Fitting an antibody to a helix and its neighboring loops on C7PEQ0

A negatively charged glutamate sits on a helix of our target, the protein with UniProt accession C7PEQ0. The starting antibody Fv meets that helix mainly with its heavy chain, while its light chain also reaches nearby loops. Every structure and binding effect described here is computed by a predictive model, not measured.

Target sequence: MHNKIYNSFIDRKAKGIKSFAVLIDPDKVNPADIADLAAKCTAAKVDYIFLGGSLVITNHLDECVQQFKTLCDIPVVLFPGSPSQVSRYADALLYLSVISGRNPELLIGQHVLSAPAVKKSGLEVISTGYVLIDGGAPTTVSYISNTTPIPSDKDDIAMCTAMAGEMLGMKVVFMDAGSGARKPITESMISRVASQVSAPIIVGGGIRDAEKAYLNCKAGADIIVVGNAIEKETSLIKEMADAVHAAAPVLK

Starting design: VH: EVQLVQSGAEVKKPGASVKVSCKASGYTFTSYFIHWVRQAPGQGLEWIGYIDPSGGSTVYRRKFQGRVTMTADTSTSTVYMELSSLRSEDTAVYYCARDWDGSGYFDYWGQGTLVTVSS VL: DVQVTQSPSSLSASVGDRVTITCRSSQSLLHLSGKTYLSWYLHKPGKAPQLLIYEVSNRFSGVPDRFSGSGSGTDFTLTISSLQPEDFATYYCQQYDNLPLTFGQGTKVEIK

Predicted structure:
Amino acid sequence: MHNKIYNSFIDRKAKGIKSFAVLIDPDKVNPADIADLAAKCTAAKVDYIFLGGSLVITNHLDECVQQFKTLCDIPVVLFPGSPSQVSRYADALLYLSVISGRNPELLIGQHVLSAPAVKKSGLEVISTGYVLIDGGAPTTVSYISNTTPIPSDKDDIAMCTAMAGEMLGMKVVFMDAGSGARKPITESMISRVASQVSAPIIVGGGIRDAEKAYLNCKAGADIIVVGNAIEKETSLIKEMADAVHAAAPVLK
Amino acid sequence: EVQLVQSGAEVKKPGASVKVSCKASGYTFTSYFIHWVRQAPGQGLEWIGYIDPSGGSTVYRRKFQGRVTMTADTSTSTVYMELSSLRSEDTAVYYCARDWDGSGYFDYWGQGTLVTVSS
Amino acid sequence: DVQVTQSPSSLSASVGDRVTITCRSSQSLLHLSGKTYLSWYLHKPGKAPQLLIYEVSNRFSGVPDRFSGSGSGTDFTLTISSLQPEDFATYYCQQYDNLPLTFGQGTKVEIK
């Protein structure tokens, strides 16, 4: 099946079913803890594992993918920071264009360099409009991307950015406050974007508790991704997954 | 000439551990993954997992997770596989096999190490 | 797990015979890259297994021309065009499209 992961995003969105993704950074995860992490994600019915980060220094992504694929049945989706971050064993790749920025290298330039390797990898490629939102402090992604994040109170700018991305062919919108953000994206901004795009909306960055995850879903996010909070306390996996899954409509 | 030379046969009791070595020569040790594959009497080949000697990263088949540990010593170009909590069904010939950087097929194999688990 | 099943389990043949061994997988081994990840090995008791074929049909370096592989999707074949005395062994197919890596149960080729 050519678009298995993308179709799962679309099918779940059409049914009003919200998804929870755990973001794992291969540079930060202790290899000895991966088996326990995979078991906790399975028990919590986590919908996706996202692998990657804004800056991945080590070259262990492929082994990390293979570890998760041997330990559990949860789809593994790559969230690459560079063209070398591919694995043929992953289920899909979020092929990110930083549409919130004006850096041509992150809009399309790096994609030109990476396209042959991405094609050879055999991964399902999901065209993703990446929208960076100000999270209250400079982040690794804001520095590495050399872009100015959209201000946290400029809902119309975020909305227009996402609309343009969808019109230009992006299949998914990823709204991100950045790893380690002081504050998450506002529910107002999520709602404004969700009112104007039909593409699945992924929201991440600065989400520290289950209540915020739930409220983001109610505002119109389709997929909630959490990394930093879970790195600090893996017991949150179950709590956050339950909250996201409970946000599904009672009547549709 | 590429060679993988394994340690000799072992006899163990249930509940013990065994550590099998695989010494590589004839190529750049850290450029290739080493997999372990076993064959129980009268059975086919069963993949156990692999180690990347360049950084020590490992991938284990789910059924062996928690019982197998693979390590590499780059100074001696040797990989070790340790299997703990041995059972009679672990009786098998254990092979190491070389893999080009995650290709998934094995171009050169060791001669095999018989591990017998009996009470 | 992806299952691969060989046929026959054993066969008897004479030197010079054409031998055909089949391997069937429980799902397609065609990757989205367009590559198909199936390999074949020869194994004699007390000796190291030897790679014959990778990616369905590519002979490994030093493997004689009498060995050939074919197939697609779920169905694959190893052919030995003219059996030689050194070819009496057990043959295994192996899929490497999905984890865990899995092998066929083996086909023993015996001298008649």

Numbering runs sequentially along each chain. Antibody residues are marked heavy or light, and unmarked residues, like that glutamate, E63, are the target's. Each trial mutates the baseline, the best design so far.

Q: What does heavy S103->Y do in CDR-H3?

A: Predicted affinity falls sharply. The serine's backbone hydrogen-bonds to R88 on a target loop, but with tyrosine the antibody cannot be placed reliably. The ring may be too bulky here.

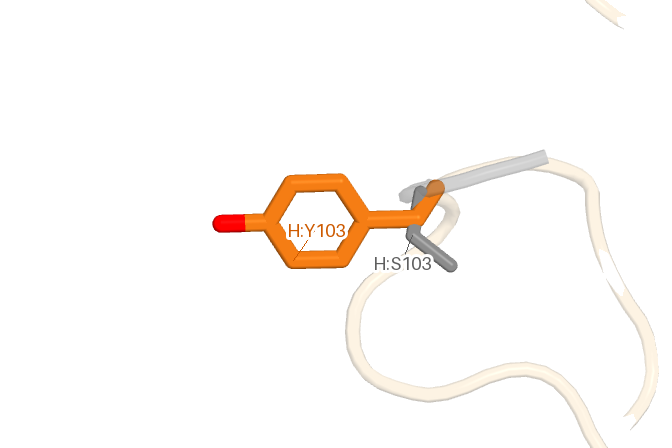
Heavy S103->Y, with the old side chain gray and the new one orange; target residues, blue in close-ups, are too distant to appear here. The close-ups each come from a single predicted structure, whose polar contacts are dashed; the text goes by what most predictions agree on, which may be fewer bonds.

Q: What about heavy D52->S in CDR-H2?

A: Predicted affinity is essentially unchanged, and the baseline stays. The aspartate holds a negative charge near E63, whereas serine is neutral and only grazes it. Other contacts shift too, with some packing on T70 lost. Removing the repulsion is apparently not enough.

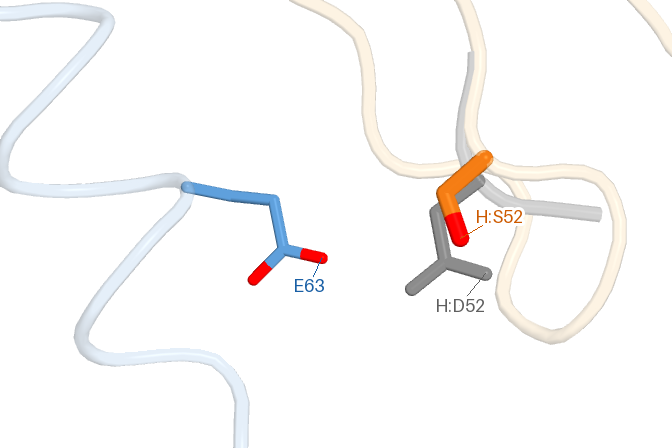
Heavy D52->S beside target E63.

Q: How does heavy D52->H fare?

A: It brings a large predicted loss. Histidine also removes the negative charge near E63, but no trustworthy complex emerges. Its ring may fit poorly against the helix.

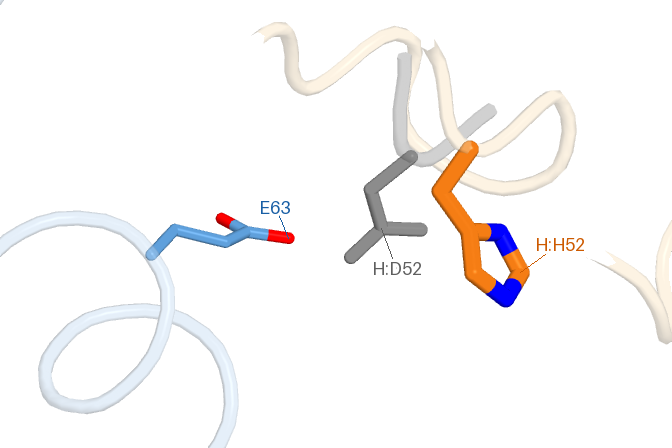
Heavy D52->H beside target E63.

Q: And heavy D52->N?

A: Predicted affinity rises, and this becomes the baseline. Asparagine is about the size of aspartate, but its neutral amide can donate a hydrogen bond. It bonds to E63 and rests against it, so the gain probably comes from turning a repulsion into an attraction.

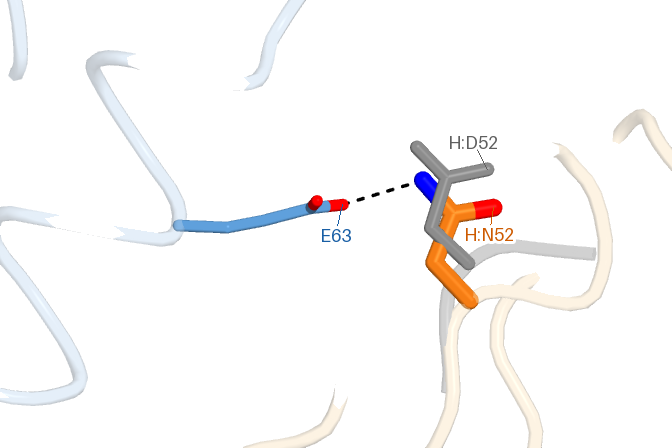
Heavy D52->N beside target E63.

Q: What happens with heavy D101->Y + light S33->L?

A: This is expected to be a much weaker binder. In the baseline, heavy D101 in CDR-H3 has no consistent target contact, and light S33 in CDR-L1 only brushes K120, S121 and G122. Both replacements are larger and more hydrophobic, but the modelled complex is too uncertain to explain the loss.

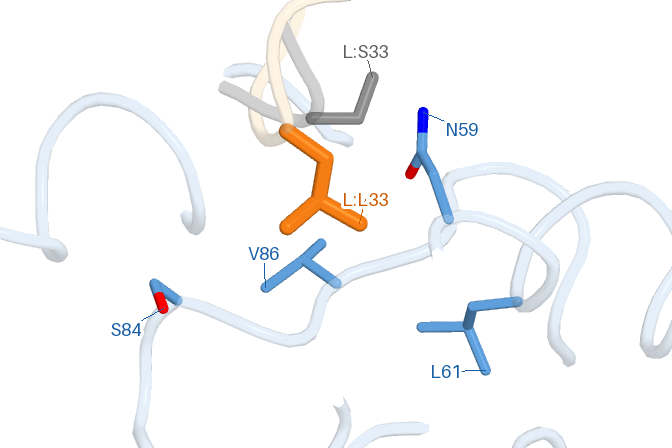
Light S33->L with target N59, L61, S84 and V86, the old binder overlaid on the new pose.

Q: What does heavy F33->H + light Y37->S do?

A: Predicted affinity decreases. In CDR-H1, histidine skims E63 just as phenylalanine does. In CDR-L1, the tyrosine lies against R88, which serine hardly reaches. R88 also loses hydrogen bonds to heavy S103 and light H31, though it gains a salt bridge to light D97. Disturbing this arginine's surroundings is a plausible cause, but neither mutation is tested alone.

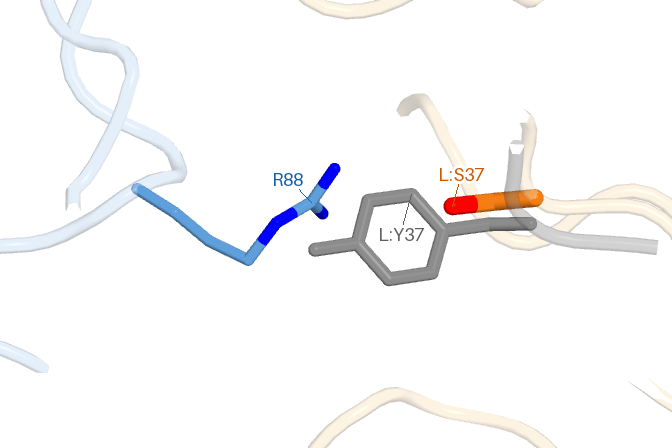
Light Y37->S beside target R88.

Q: How about heavy F33->Y + heavy G102->S?

A: The pair gives a predicted gain and joins the baseline. Where phenylalanine only skims E63, tyrosine presses against it and forms a hydrogen bond. In CDR-H3, a glycine that brushes Y89 becomes a serine that hydrogen-bonds to Q66. Both new hydroxyls suit the polar helix face, and either or both could be responsible.

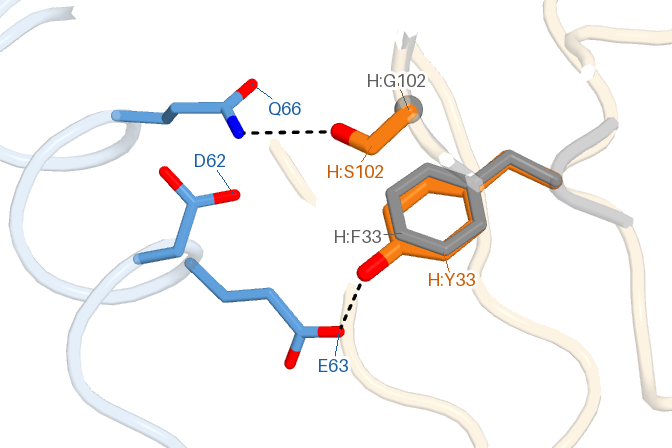
Heavy F33->Y + heavy G102->S with target D62, E63 and Q66.

Q: What follows from heavy V59->Y + light L32->S?

A: Predicted affinity is far lower. The CDR-H2 valine nestles against Q66, Q67 and T70, and the CDR-L1 leucine against H2, G122 and E124. The variant has no dependable placement, so crowding at the helix and lost packing at the loops are only possibilities.

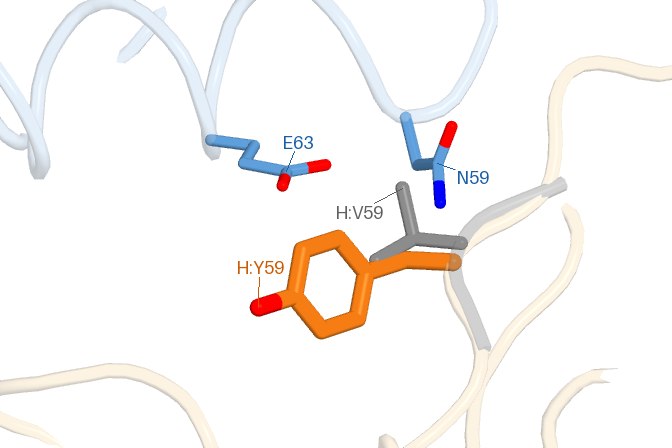
Heavy V59->Y with target N59 and E63, the old binder overlaid on the new pose.

Q: What about heavy N52->F + heavy S102->G?

A: Predicted affinity falls steeply, leaving no credible arrangement to inspect. Neither replacement can supply the side-chain hydrogen bonds that asparagine makes to E63 and serine to Q66. Earlier baselines tolerate the glycine, which casts suspicion on the phenylalanine without isolating it.

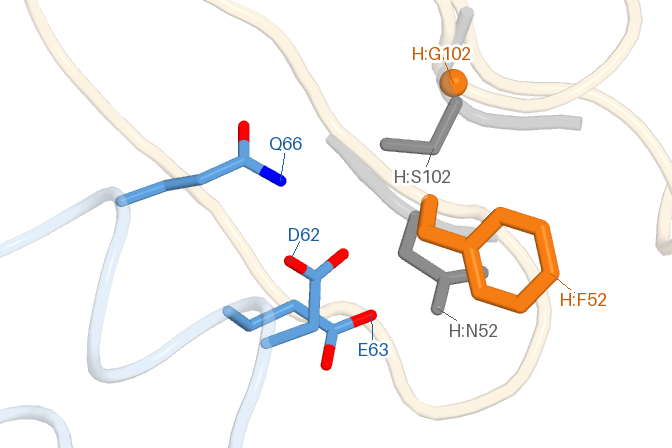
Heavy N52->F + heavy S102->G with target D62, E63 and Q66.

Q: What does heavy N52->Y do by itself?

A: It is expected to make a weaker binder. The asparagine's bond to E63 disappears, and tyrosine finds no lasting contact. Heavy Y33 also lets go of E63, and heavy T58 loses its backbone bond to Q67. Together with histidine and phenylalanine, this suggests that rings fit badly at heavy 52.

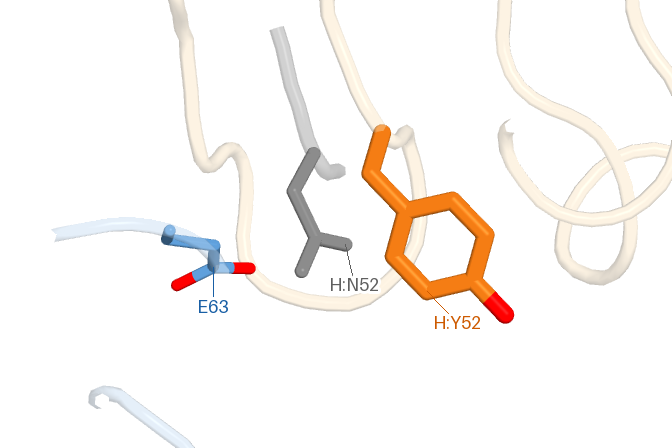
Heavy N52->Y beside target E63.

Q: How does heavy N52->K + light H31->S fare?

A: Predicted affinity increases slightly, and both mutations enter the baseline. The flexible, positive lysine replaces a hydrogen bond to E63 with a salt bridge. In CDR-L1, histidine bonds to the R88 backbone and leans on R88 and G122, while serine has no regular contact. The charge pair may outweigh that sacrifice, but the separate effects are unknown.

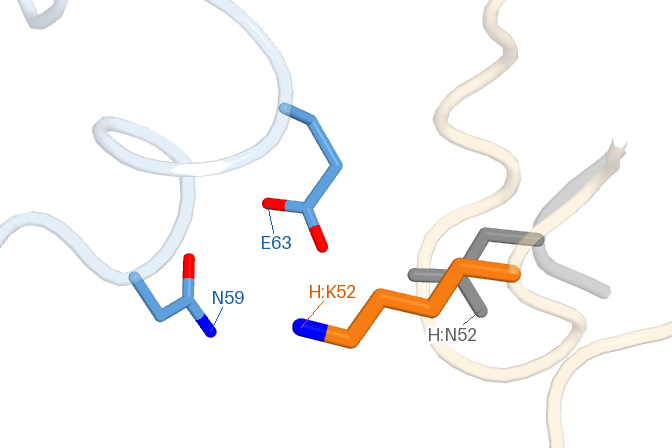
Heavy N52->K with target N59 and E63.

Q: What happens with light L32->Q?

A: The result is a predicted loss. Glutamine keeps the leucine's contacts with H2 and G122, reaches E124, and hydrogen-bonds to the backbones of M1 and E124. Elsewhere, bonds form to N59 and D62, while heavy Y60 loses its backbone bond to T70. These contacts do not readily explain the loss, though stripping water from an amide can cost more than its new bonds return.

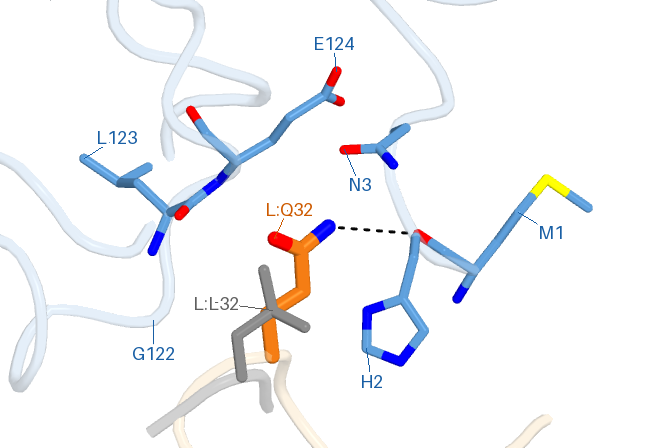
Light L32->Q with target M1, H2, G122 and E124.

Q: And light L32->H + light L99->W?

A: Predicted affinity is lower. Histidine extends the leucine's contacts to L123 and E124 and hydrogen-bonds to the G122 backbone. In CDR-L3, tryptophan meets Q66, T70 and Y89, just as leucine does. The contacts offer no clear cause, and either mutation could be responsible.

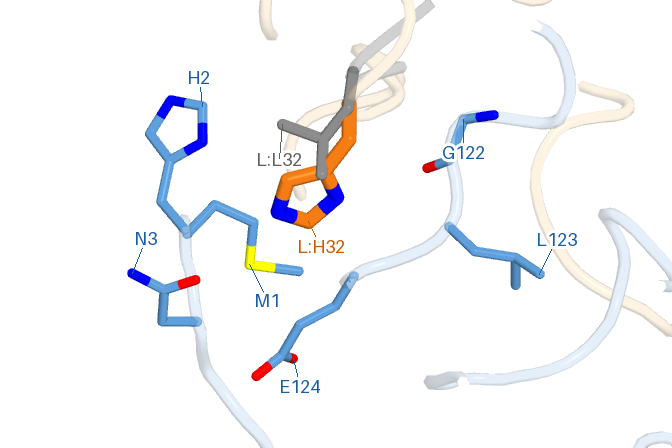
Light L32->H with target H2, G122, L123 and E124.

Q: What does heavy S103->D do?

A: Predicted affinity holds about level, so the baseline keeps serine. Aspartate preserves the backbone hydrogen bond to R88 without forming a salt bridge, and heavy S102 gains a bond to D62. A contact made through the backbone may accept either small side chain, even though tyrosine fares badly.

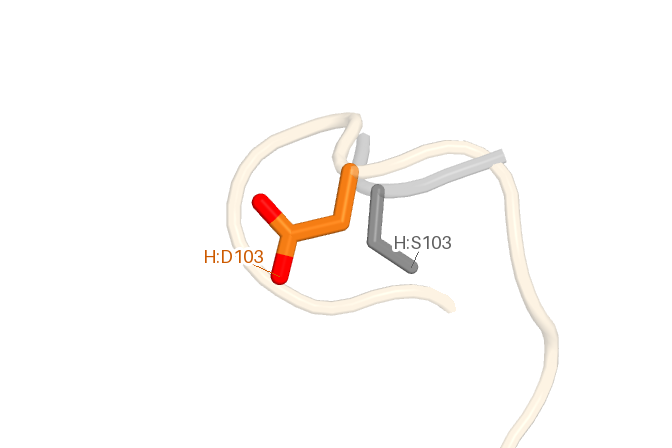
Heavy S103->D, with no target residue near enough to draw.

The best design overall carries heavy F33->Y + heavy D52->K + heavy G102->S + light H31->S. Its predicted affinity is far higher than the starting design's, and its interface is modelled with moderate confidence.

Final design: VH: EVQLVQSGAEVKKPGASVKVSCKASGYTFTSYYIHWVRQAPGQGLEWIGYIKPSGGSTVYRRKFQGRVTMTADTSTSTVYMELSSLRSEDTAVYYCARDWDSSGYFDYWGQGTLVTVSS VL: DVQVTQSPSSLSASVGDRVTITCRSSQSLLSLSGKTYLSWYLHKPGKAPQLLIYEVSNRFSGVPDRFSGSGSGTDFTLTISSLQPEDFATYYCQQYDNLPLTFGQGTKVEIK

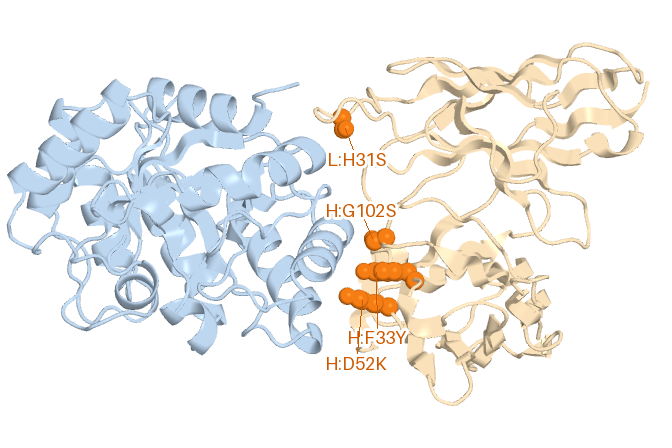
The final complex, with the target pale blue, the binder pale orange and side chains that differ from the start as orange spheres.

For this target, the predictions favor polar partners along the helix. E63 is matched by lysine or asparagine at heavy 52. Tyrosine at heavy 33 and serine at heavy 102, favored as a pair, bond to E63 and Q66, with heavy Y50 also engaging both. Compact hydrophobic side chains provide packing, with heavy V59 and light L99 on the helix and light L32 against H2 and G122. R88 is held by the ring of light Y37 and the backbones of light Y96 and a small residue at heavy 103.

The predictions disfavor a negative charge or a ring at heavy 52, tyrosine at heavy 103, and every tested variant with a polar replacement for light L32, even when it adds hydrogen bonds.